Shaping a minibinder against the C-terminal domain of colicin D

An arginine, long and positively charged, stood on a loop at the site we examined on the C-terminal domain of the bacterial protein colicin D. Our starting point was a minibinder of 90 residues. Nothing was measured here: every structure and every outcome came from computation.

The target sequence: MSSSRQIQAKFKHAADFGVSGTYNKANAAKFNASINQHINNPHVQKIHGAYRGNPVIHYLDPKTGLNIISSRSGEFISGWRLNSVQLQSIREHGGL

The starting binder: EFLSEEDIETEEDEERFARRMERRLSRLGEEEAVRFLYRVLIAPEEPNNPLFERAYRRLLRFLRRRFGHTEGVEKLERMFEKVMKEMRSQ

In silico complex, binder last:
Amino acid sequence: MSSSRQIQAKFKHAADFGVSGTYNKANAAKFNASINQHINNPHVQKIHGAYRGNPVIHYLDPKTGLNIISSRSGEFISGWRLNSVQLQSIREHGGL
Amino acid sequence: EFLSEEDIETEEDEERFARRMERRLSRLGEEEAVRFLYRVLIAPEEPNNPLFERAYRRLLRFLRRRFGHTEGVEKLERMFEKVMKEMRSQ
């Protein structure tokens, strides 16, 4: 679940998920929709791991390197296109 | 939090970041310093930032001066260069 505060704070990543343009109500809704589409995509890998020392769920698309991070309760934290060292870290020990 | 993930936007930010990281690294042995910088390498949500790249190179030089070319330092340097090559080829 994505709060409007967190959507605004992380909108800098929206272009990675196909949402171009500046932050506004319409583009925030598009970004939120893209996050939900990503999380619900059956090809995305759900990985229980860590982010900055906290338990999280990584939703990793292995084809694109796109990763969405949520709390264990399903709250959206952040997401972006991972580089190869970040990808390796998730795959080897489940964390960033 | 040992990294402010969104905040290297100016040369002043870069200098402040690098000095803060050098201070923290100066308290660590080789193994802990390498592990710390690995975490710094994987932490940014905006990994394609040339100011971060420049700051990170400075931190790698700091490690080389303190510890030489240990296996850990060399592996970290190779990881860093791989990441930077990938970012430039986008």
């Amino acid at each position: 679940m994505s709060s409007s505060r967190q959507i605004q704070a992380k909108f800098k990543h929206a272009a990675d998920f196909g949402v171009s343009g500046t932050y506004n109500k319409a583009n925030a809704a598009k970004f939120n929709a893209s996050i939900n589409q990503h999380i619900n995509n059956p090809h995305v890998q759900k990985i229980h791991g860590a982010y900055r020392g906290n338990p999280v769920i990584h939703y990793l698309d292995p084809k694109t390197g796109l990763n969405i991070i949520s709390s264990r309760s399903g709250e959206f934290i952040s997401g972006w296109r991972l580089n190869s060292v970040q990808l390796q870290s998730i795959r080897e020990h489940g964390g960033l | 939090e040992f990294l402010s993930e969104e905040d290297i936007e100016t040369e002043e930010d870069e200098e402040r970041f690098a000095r803060r990281m050098e201070r923290r690294l100066s308290r660590l042995g080789e193994e802990e310093a390498v592990r710390f910088l690995y975490r710094v390498l994987i932490a940014p949500e905006e990994p394609n930032n040339p100011l971060f790249e420049r700051a990170y190179r400075r931190l790698l030089r700091f490690l080389r001066r303190r510890f030489g070319h240990t296996e850990g330092v060399e592996k970290l340097e190779r990881m860093f260069e791989k990441v930077m090559k990938e970012m430039r080829s986008q």

That arginine was the target's Arg52. The site also included Lys10, Lys12 and His13 on a helix, Trp80 on a strand, and a helical stretch carrying Ser84, Val85 and Gln86. At each step, a script mutated the binder, working from the best design so far.

We began with Glu1→Trp/Glu86→Lys. Glu1 had no lasting contact, while Glu86, on the binder's fourth helix, hydrogen-bonded to the side chain and backbone of the target's Ser84. Predicted binding was far weaker, and the binder could not be placed reliably. Lysine cannot accept hydrogen bonds as a carboxylate does, which may have mattered.

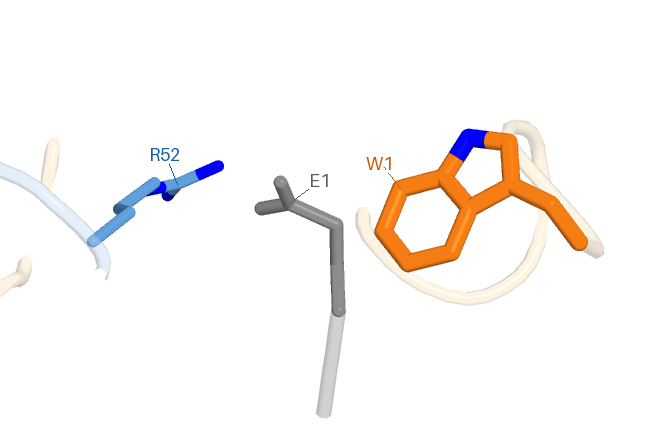
Glu1→Trp overlaid on the earlier pose near Arg52, with the old side chain gray, the new one orange and target residues blue. Throughout, dashed lines are the polar contacts of just the one model drawn; some don't hold up in repeat predictions, and the text doesn't count them.

Next came Leu3→Phe/Glu5→Tyr, in the binder's N-terminal loop. Leu3 had no settled partner, and Glu5 lay against the target's Arg52 in a salt bridge. The calculation favored this pair, and we carried it forward. Phe3 found no regular contact, but Tyr5 rested on Arg52, plausibly because an aromatic ring suits arginine's flat guanidinium group. The binder's Asp7 also gained a salt bridge to the target's Lys12, and its Ile42 packed against the target's Gln86.

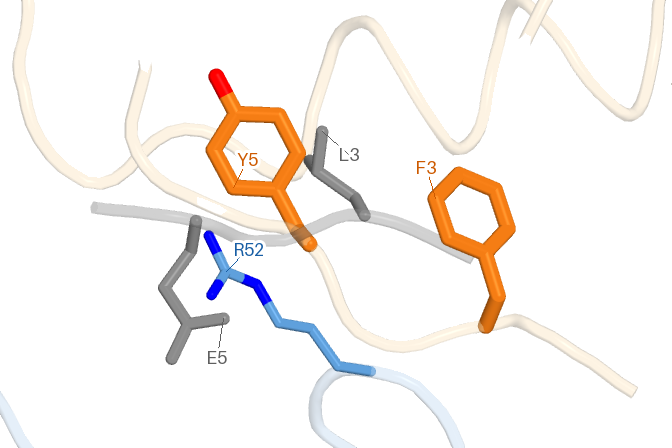
Leu3→Phe/Glu5→Tyr beside the target's Arg52.

Tyr5→Ser/Glu45→Val removed that ring and altered a well-connected loop residue. Glu45 formed a salt bridge with the target's Lys10, hydrogen-bonded to His13, Tyr51 and Ser78, and leaned on Trp80. Predicted binding fell sharply, leaving no dependable pose. Either mutation could have been responsible.

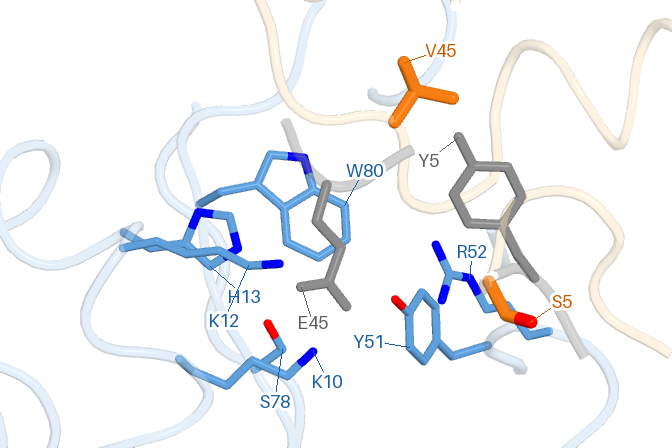
Tyr5→Ser/Glu45→Val overlaid on the earlier pose, with the target's Lys10, His13, Arg52 and Trp80.

Tyr5→Asp/Glu86→Asn changed the residues touching the target's Arg52 and Ser84. It was strongly disfavored by the calculation, which settled on no clear complex. Both replacements were shorter and perhaps fell short of their partners.

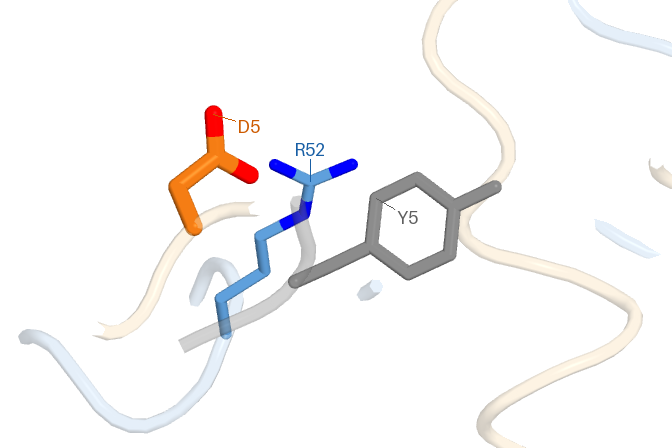
Tyr5→Asp overlaid on the earlier pose at the target's Arg52.

In Leu41→Asn/Glu45→Lys, a leucine on the second helix that only grazed the target's Val85 changed along with the glutamate paired to the target's Lys10. Predicted binding was much weaker, and the placement uncertain. A positive charge near the target's lysines may have been repelled.

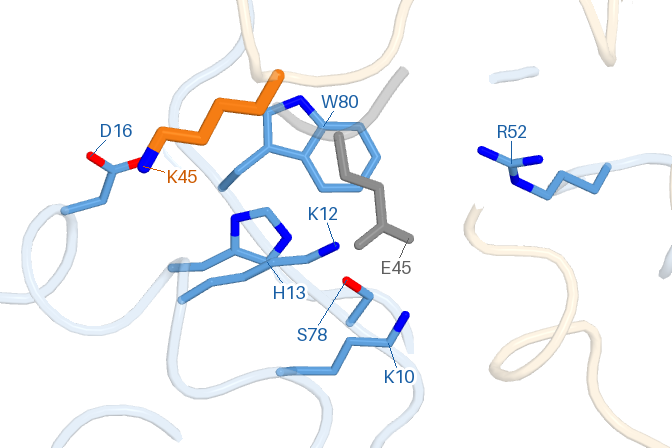
Glu45→Lys among the target's Lys10, Lys12, His13 and Trp80.

Then came Ile42→Phe/Lys82→Gln. Ile42, on the second helix, nestled against the target's Val85, Gln86 and Leu96, with a backbone hydrogen bond to Gln86. Lys82, on the fourth, merely brushed the target's Ser84. The calculation heavily disfavored the pair and gave no trustworthy pose. A rigid ring may have fitted poorly where isoleucine had sat.

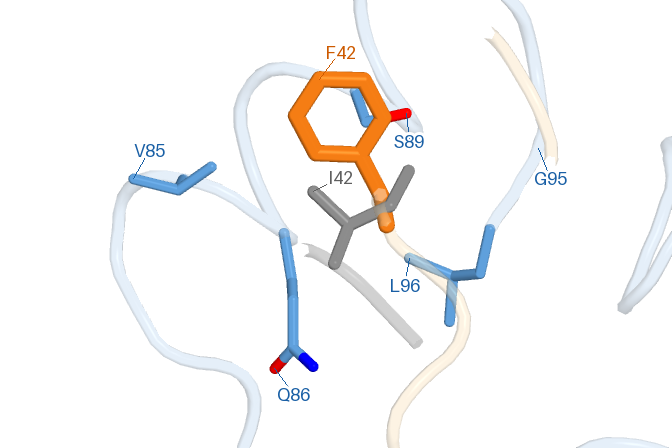
Ile42→Phe with the target's Val85, Gln86, Ser89 and Leu96.

Glu45→Trp/Lys82→His replaced the glutamate's polar network and the lysine's light touch on the target's Ser84. Predicted binding dropped a long way, with no reliable arrangement. Tryptophan was perhaps too bulky for the space beside the target's Tyr51 and Trp80.

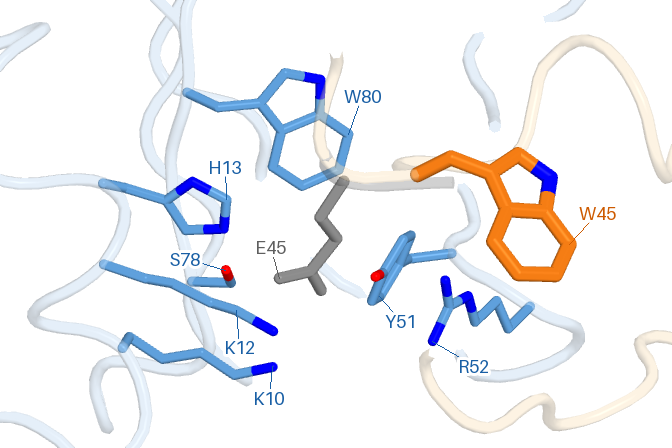
Glu45→Trp overlaid on the earlier pose, with the target's His13, Tyr51 and Trp80.

For Ala43→Gln/Val83→Phe, the alanine had a backbone hydrogen bond to the target's Arg52, and the valine sat against the target's Asn83 and Val85. Predicted binding was weaker. Both new residues kept those contacts, with Gln43 adding packing on Arg52 and Phe83 reaching the target's Gln86. However, the binder's Asp7 lost its salt bridge, Ile42 its packing on Gln86, and Met79 its contact with Val85. The extra bulk may have nudged these neighbors away.

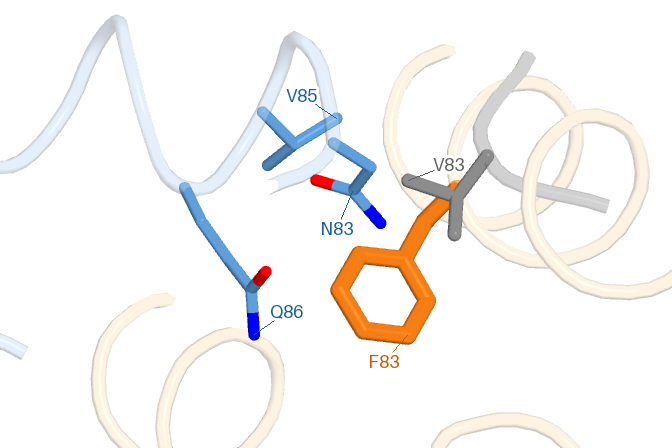
Val83→Phe against the target's Asn83, Val85 and Gln86.

Tyr5→Glu/Met79→Asp exchanged the ring on the target's Arg52 and the fourth-helix methionine on the target's Val85. This was disfavored by a wide margin in the calculation. Glu5 recovered its salt bridge, but Asp79 hardly reached Val85, the binder shifted, and its Asp7, Ile42 and Glu86 lost contacts. A short, charged side chain was probably a poor cover for valine.

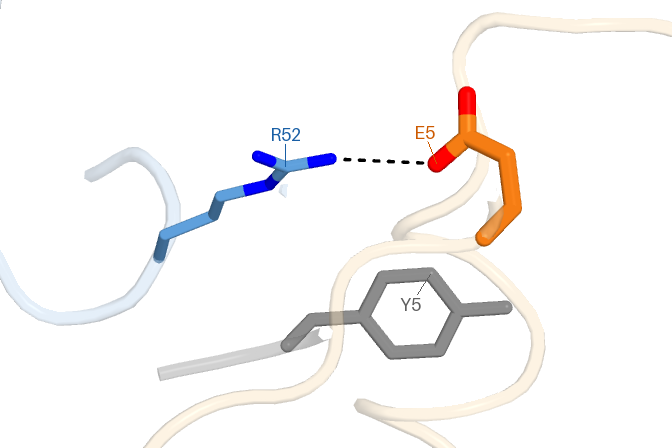
Tyr5→Glu at the target's Arg52, with the old binder overlaid on the new pose.

Phe2→Tyr/Glu45→Phe altered a loop residue resting on the target's Arg52 and the glutamate bound to the target's Lys10 and His13. Predicted binding was far weaker, without a credible pose. Crowding at position 45 was again a possible cause.

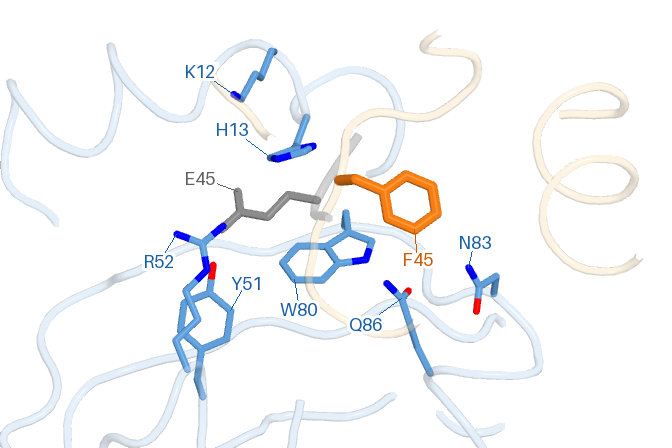
Glu45→Phe with the target's His13, Tyr51, Arg52 and Trp80.

Glu45→Asp/Glu46→Lys shortened that same glutamate and reversed the charge of its neighbor, which had formed a salt bridge with the target's Lys12. The calculation strongly disfavored it and left the placement unresolved. Lys46 would presumably have repelled Lys12, though the aspartate was not tested alone.

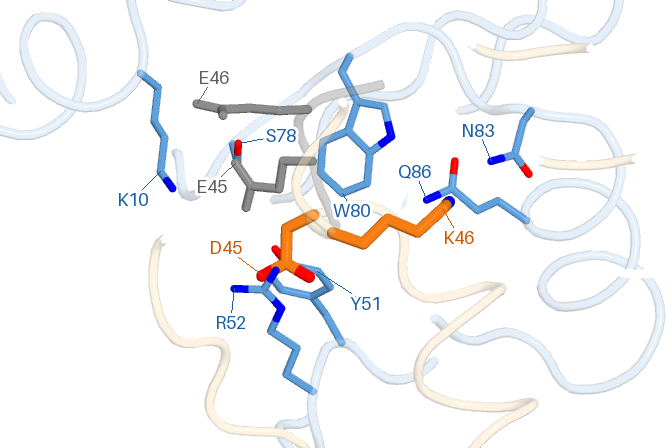
Glu45→Asp/Glu46→Lys overlaid on the earlier pose, with the target's Lys10, Tyr51 and Trp80.

Leu41→Phe/Pro44→Phe changed the second helix, where Leu41 skimmed the target's Val85 and the backbone of Pro44 hydrogen-bonded to the target's Gln86. Predicted binding was much stronger, and this became the best design so far. Phe44 kept the backbone bond, while Phe41 only lightly touched the target's Asn83 and Gln86. The binder's Pro47 now packed against the target's Trp80 and Asn83, although Glu86 loosened its hold on Ser84. The rings' own contacts explained little; they may have repositioned the following loop.

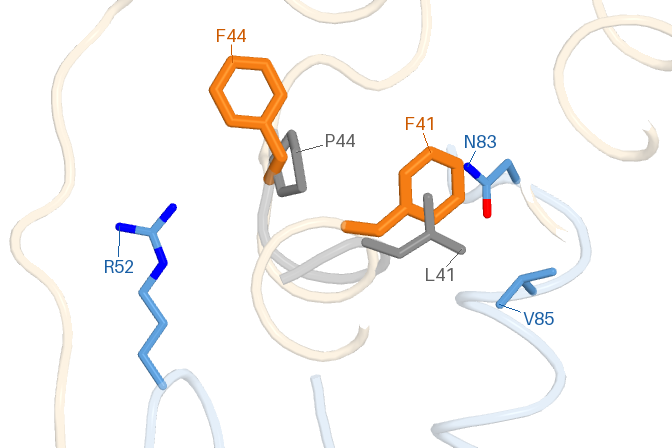
Leu41→Phe/Pro44→Phe near the target's Arg52, Asn83 and Val85.

Phe41→Thr/Pro47→Gln then replaced the lightly touching ring and the proline on the target's Trp80 and Asn83. Predicted binding weakened greatly. Both new residues made only glancing contacts, and the binder's Glu45 stopped packing against the target's Tyr51, though Glu86 regained its fuller hold on Ser84. Proline stiffens a loop and stacks well on tryptophan, so its loss was a plausible cause.

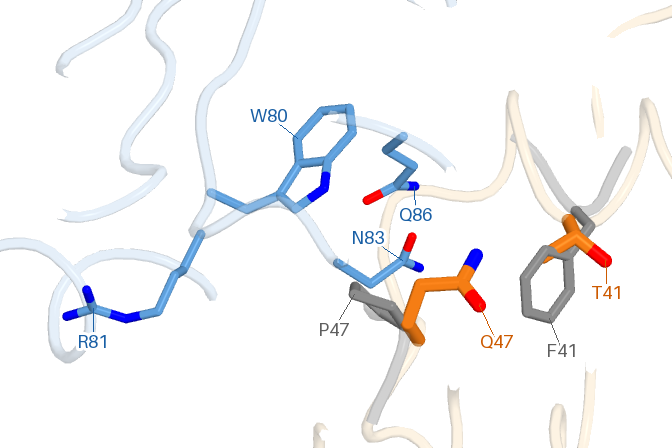
Phe41→Thr/Pro47→Gln with the target's Trp80, Asn83 and Gln86.

With Phe44→Met/Met79→Gln, the old residues supplied a backbone bond to the target's Gln86 and packing on the target's Val85. The calculation came out heavily against the pair. Met44 preserved the bond, but Gln79 scarcely met Val85, and the binder's Pro47 left the target's Asn83. As with aspartate, a polar group at 79 seemed a poor substitute for methionine.

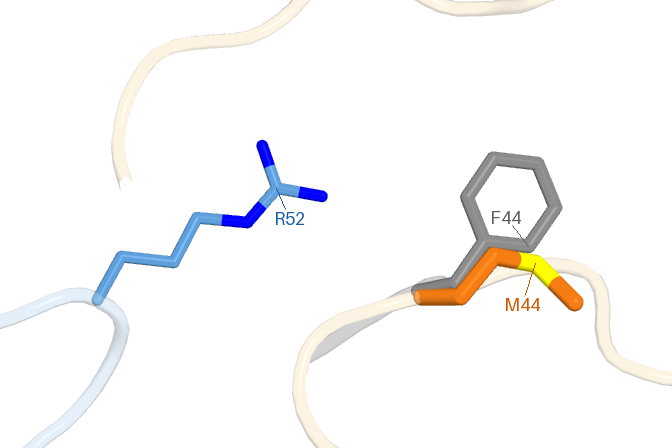
Phe44→Met beside the target's Arg52.

In Ala43→Val/Glu86→Leu, the alanine lay against the target's Arg52 and bonded to it through the backbone, and the glutamate hydrogen-bonded to the target's Ser84. Predicted binding was far weaker. Val43 retained both interactions, whereas Leu86 was left just brushing Ser84. The missing hydrogen bond was one likely cost, and a branched side chain at 43 possibly another.

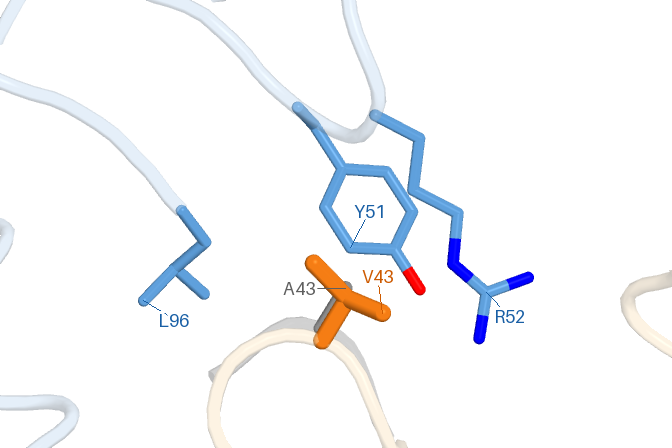
Ala43→Val with the target's Tyr51, Arg52 and Leu96.

Phe3→Leu/Tyr38→Phe changed a residue at the fringe of the target's Arg52 and a second-helix ring resting on the target's Val85. Predicted binding was essentially unchanged, and we kept the earlier design. Both contacts persisted, suggesting that neither the ring at 3 nor the hydroxyl at 38 was needed here.

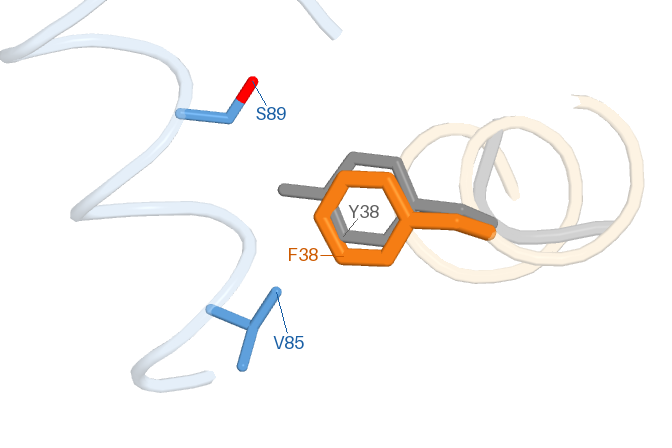
Tyr38→Phe near the target's Val85 and Ser89.

Next was Glu45→Ala/Lys82→Arg. Glu45 still engaged the target's Lys10, His13, Tyr51, Ser78 and Trp80, and Lys82 had no persistent contact. Predicted binding was stronger, and both mutations were carried forward. Ala45 made a backbone hydrogen bond to the target's Gln86, as Phe44 lost its own, and Arg82 grazed the target's Ser84 and Val85. The binder's Phe2 settled on the target's Gly53, and the backbone of Phe3 bonded to the target's Arg52 and Asn54, while Tyr38 and Pro47 gave up some packing. The glutamate was thus dispensable in this setting. Perhaps a small residue made room for the N-terminal loop, although the earlier replacements had come with different partners and preceded the rings at 41 and 44.

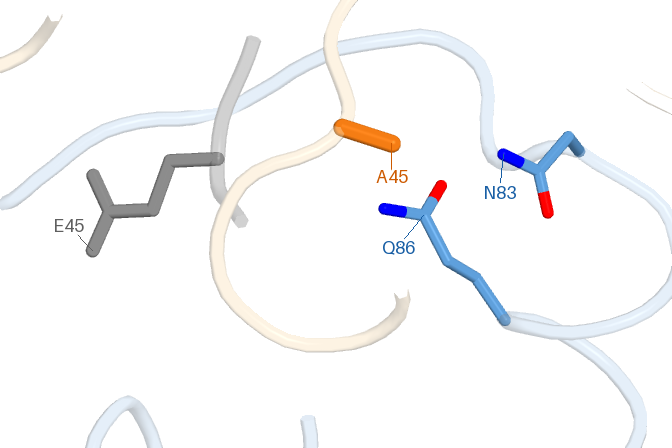
Glu45→Ala with the target's Asn83 and Gln86, the old binder overlaid on the new pose.

Ile42→Leu/Phe44→Trp followed. Ile42 now touched the target's Val85, Gln86, Ser89 and Leu96, and Phe44 lay on the target's Arg52. The calculation was about indifferent, so neither mutation was kept. The contacts all survived, presumably because aliphatic replaced aliphatic and aromatic replaced aromatic.

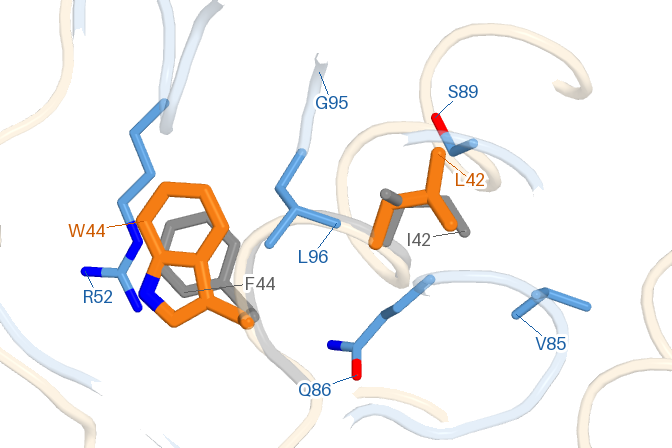
Ile42→Leu/Phe44→Trp with the target's Arg52, Val85, Gln86 and Leu96.

Glu1→Asp/Ile42→Leu combined the same change at the target's Val85 and Leu96 with one at a residue that just reached the target's Arg52 and Gly53. Predicted binding stayed about level. Asp1 only skirted Gly53, and Leu42 again matched isoleucine's contacts, suggesting that either shape fitted.

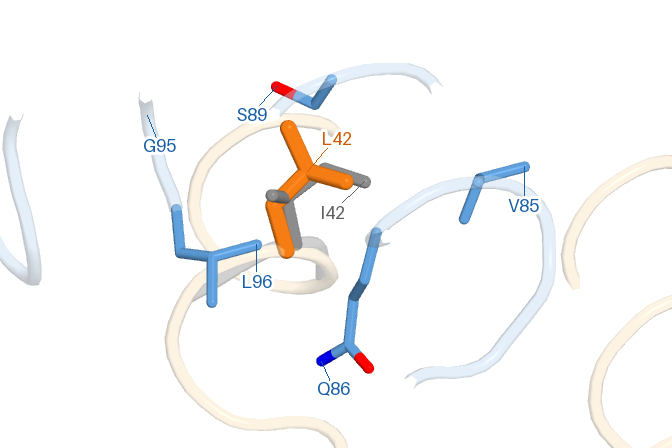
Ile42→Leu against the target's Val85, Gln86, Ser89 and Leu96.

The best design overall therefore carried Leu3→Phe/Glu5→Tyr/Leu41→Phe/Pro44→Phe/Glu45→Ala/Lys82→Arg. Its modelled interface was confident, and its predicted binding was far stronger than at the start.

The final sequence: EFFSYEDIETEEDEERFARRMERRLSRLGEEEAVRFLYRVFIAFAEPNNPLFERAYRRLLRFLRRRFGHTEGVEKLERMFERVMKEMRSQ

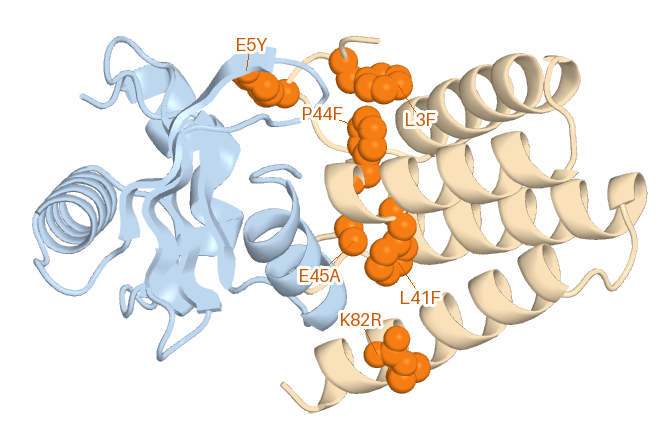
The final complex, with the target pale blue, the binder pale orange and side chains that differ from the start as orange spheres.

So what did the predictions favor against this target? Around its Arg52, they favored backbone hydrogen bonds from the binder's N-terminal loop and Ala43, with an aromatic ring at 44. The binder's Tyr5 ended up against the target's Tyr51, Asn54 and Ile77. Acidic binder residues at 7, 9 and 46 met the target's Lys12, with Asp7 also reaching Lys10 and Arg52. The target's Val85 was covered by nonpolar binder residues: phenylalanine at 41, isoleucine or leucine at 42, methionine at 79 and valine at 83. The favored design also placed Pro47 on the target's Trp80, Glu86 on the target's Ser84, and a small alanine at 45.

The calculation disfavored variants with lysine at 45, 46 or 86, polar residues at 41 or 79, rings at 42, 45 or 83, larger residues at 43, or replacements for Tyr5, Pro47 or Glu86. Since mutations always came in pairs, each of these individual preferences remained an inference.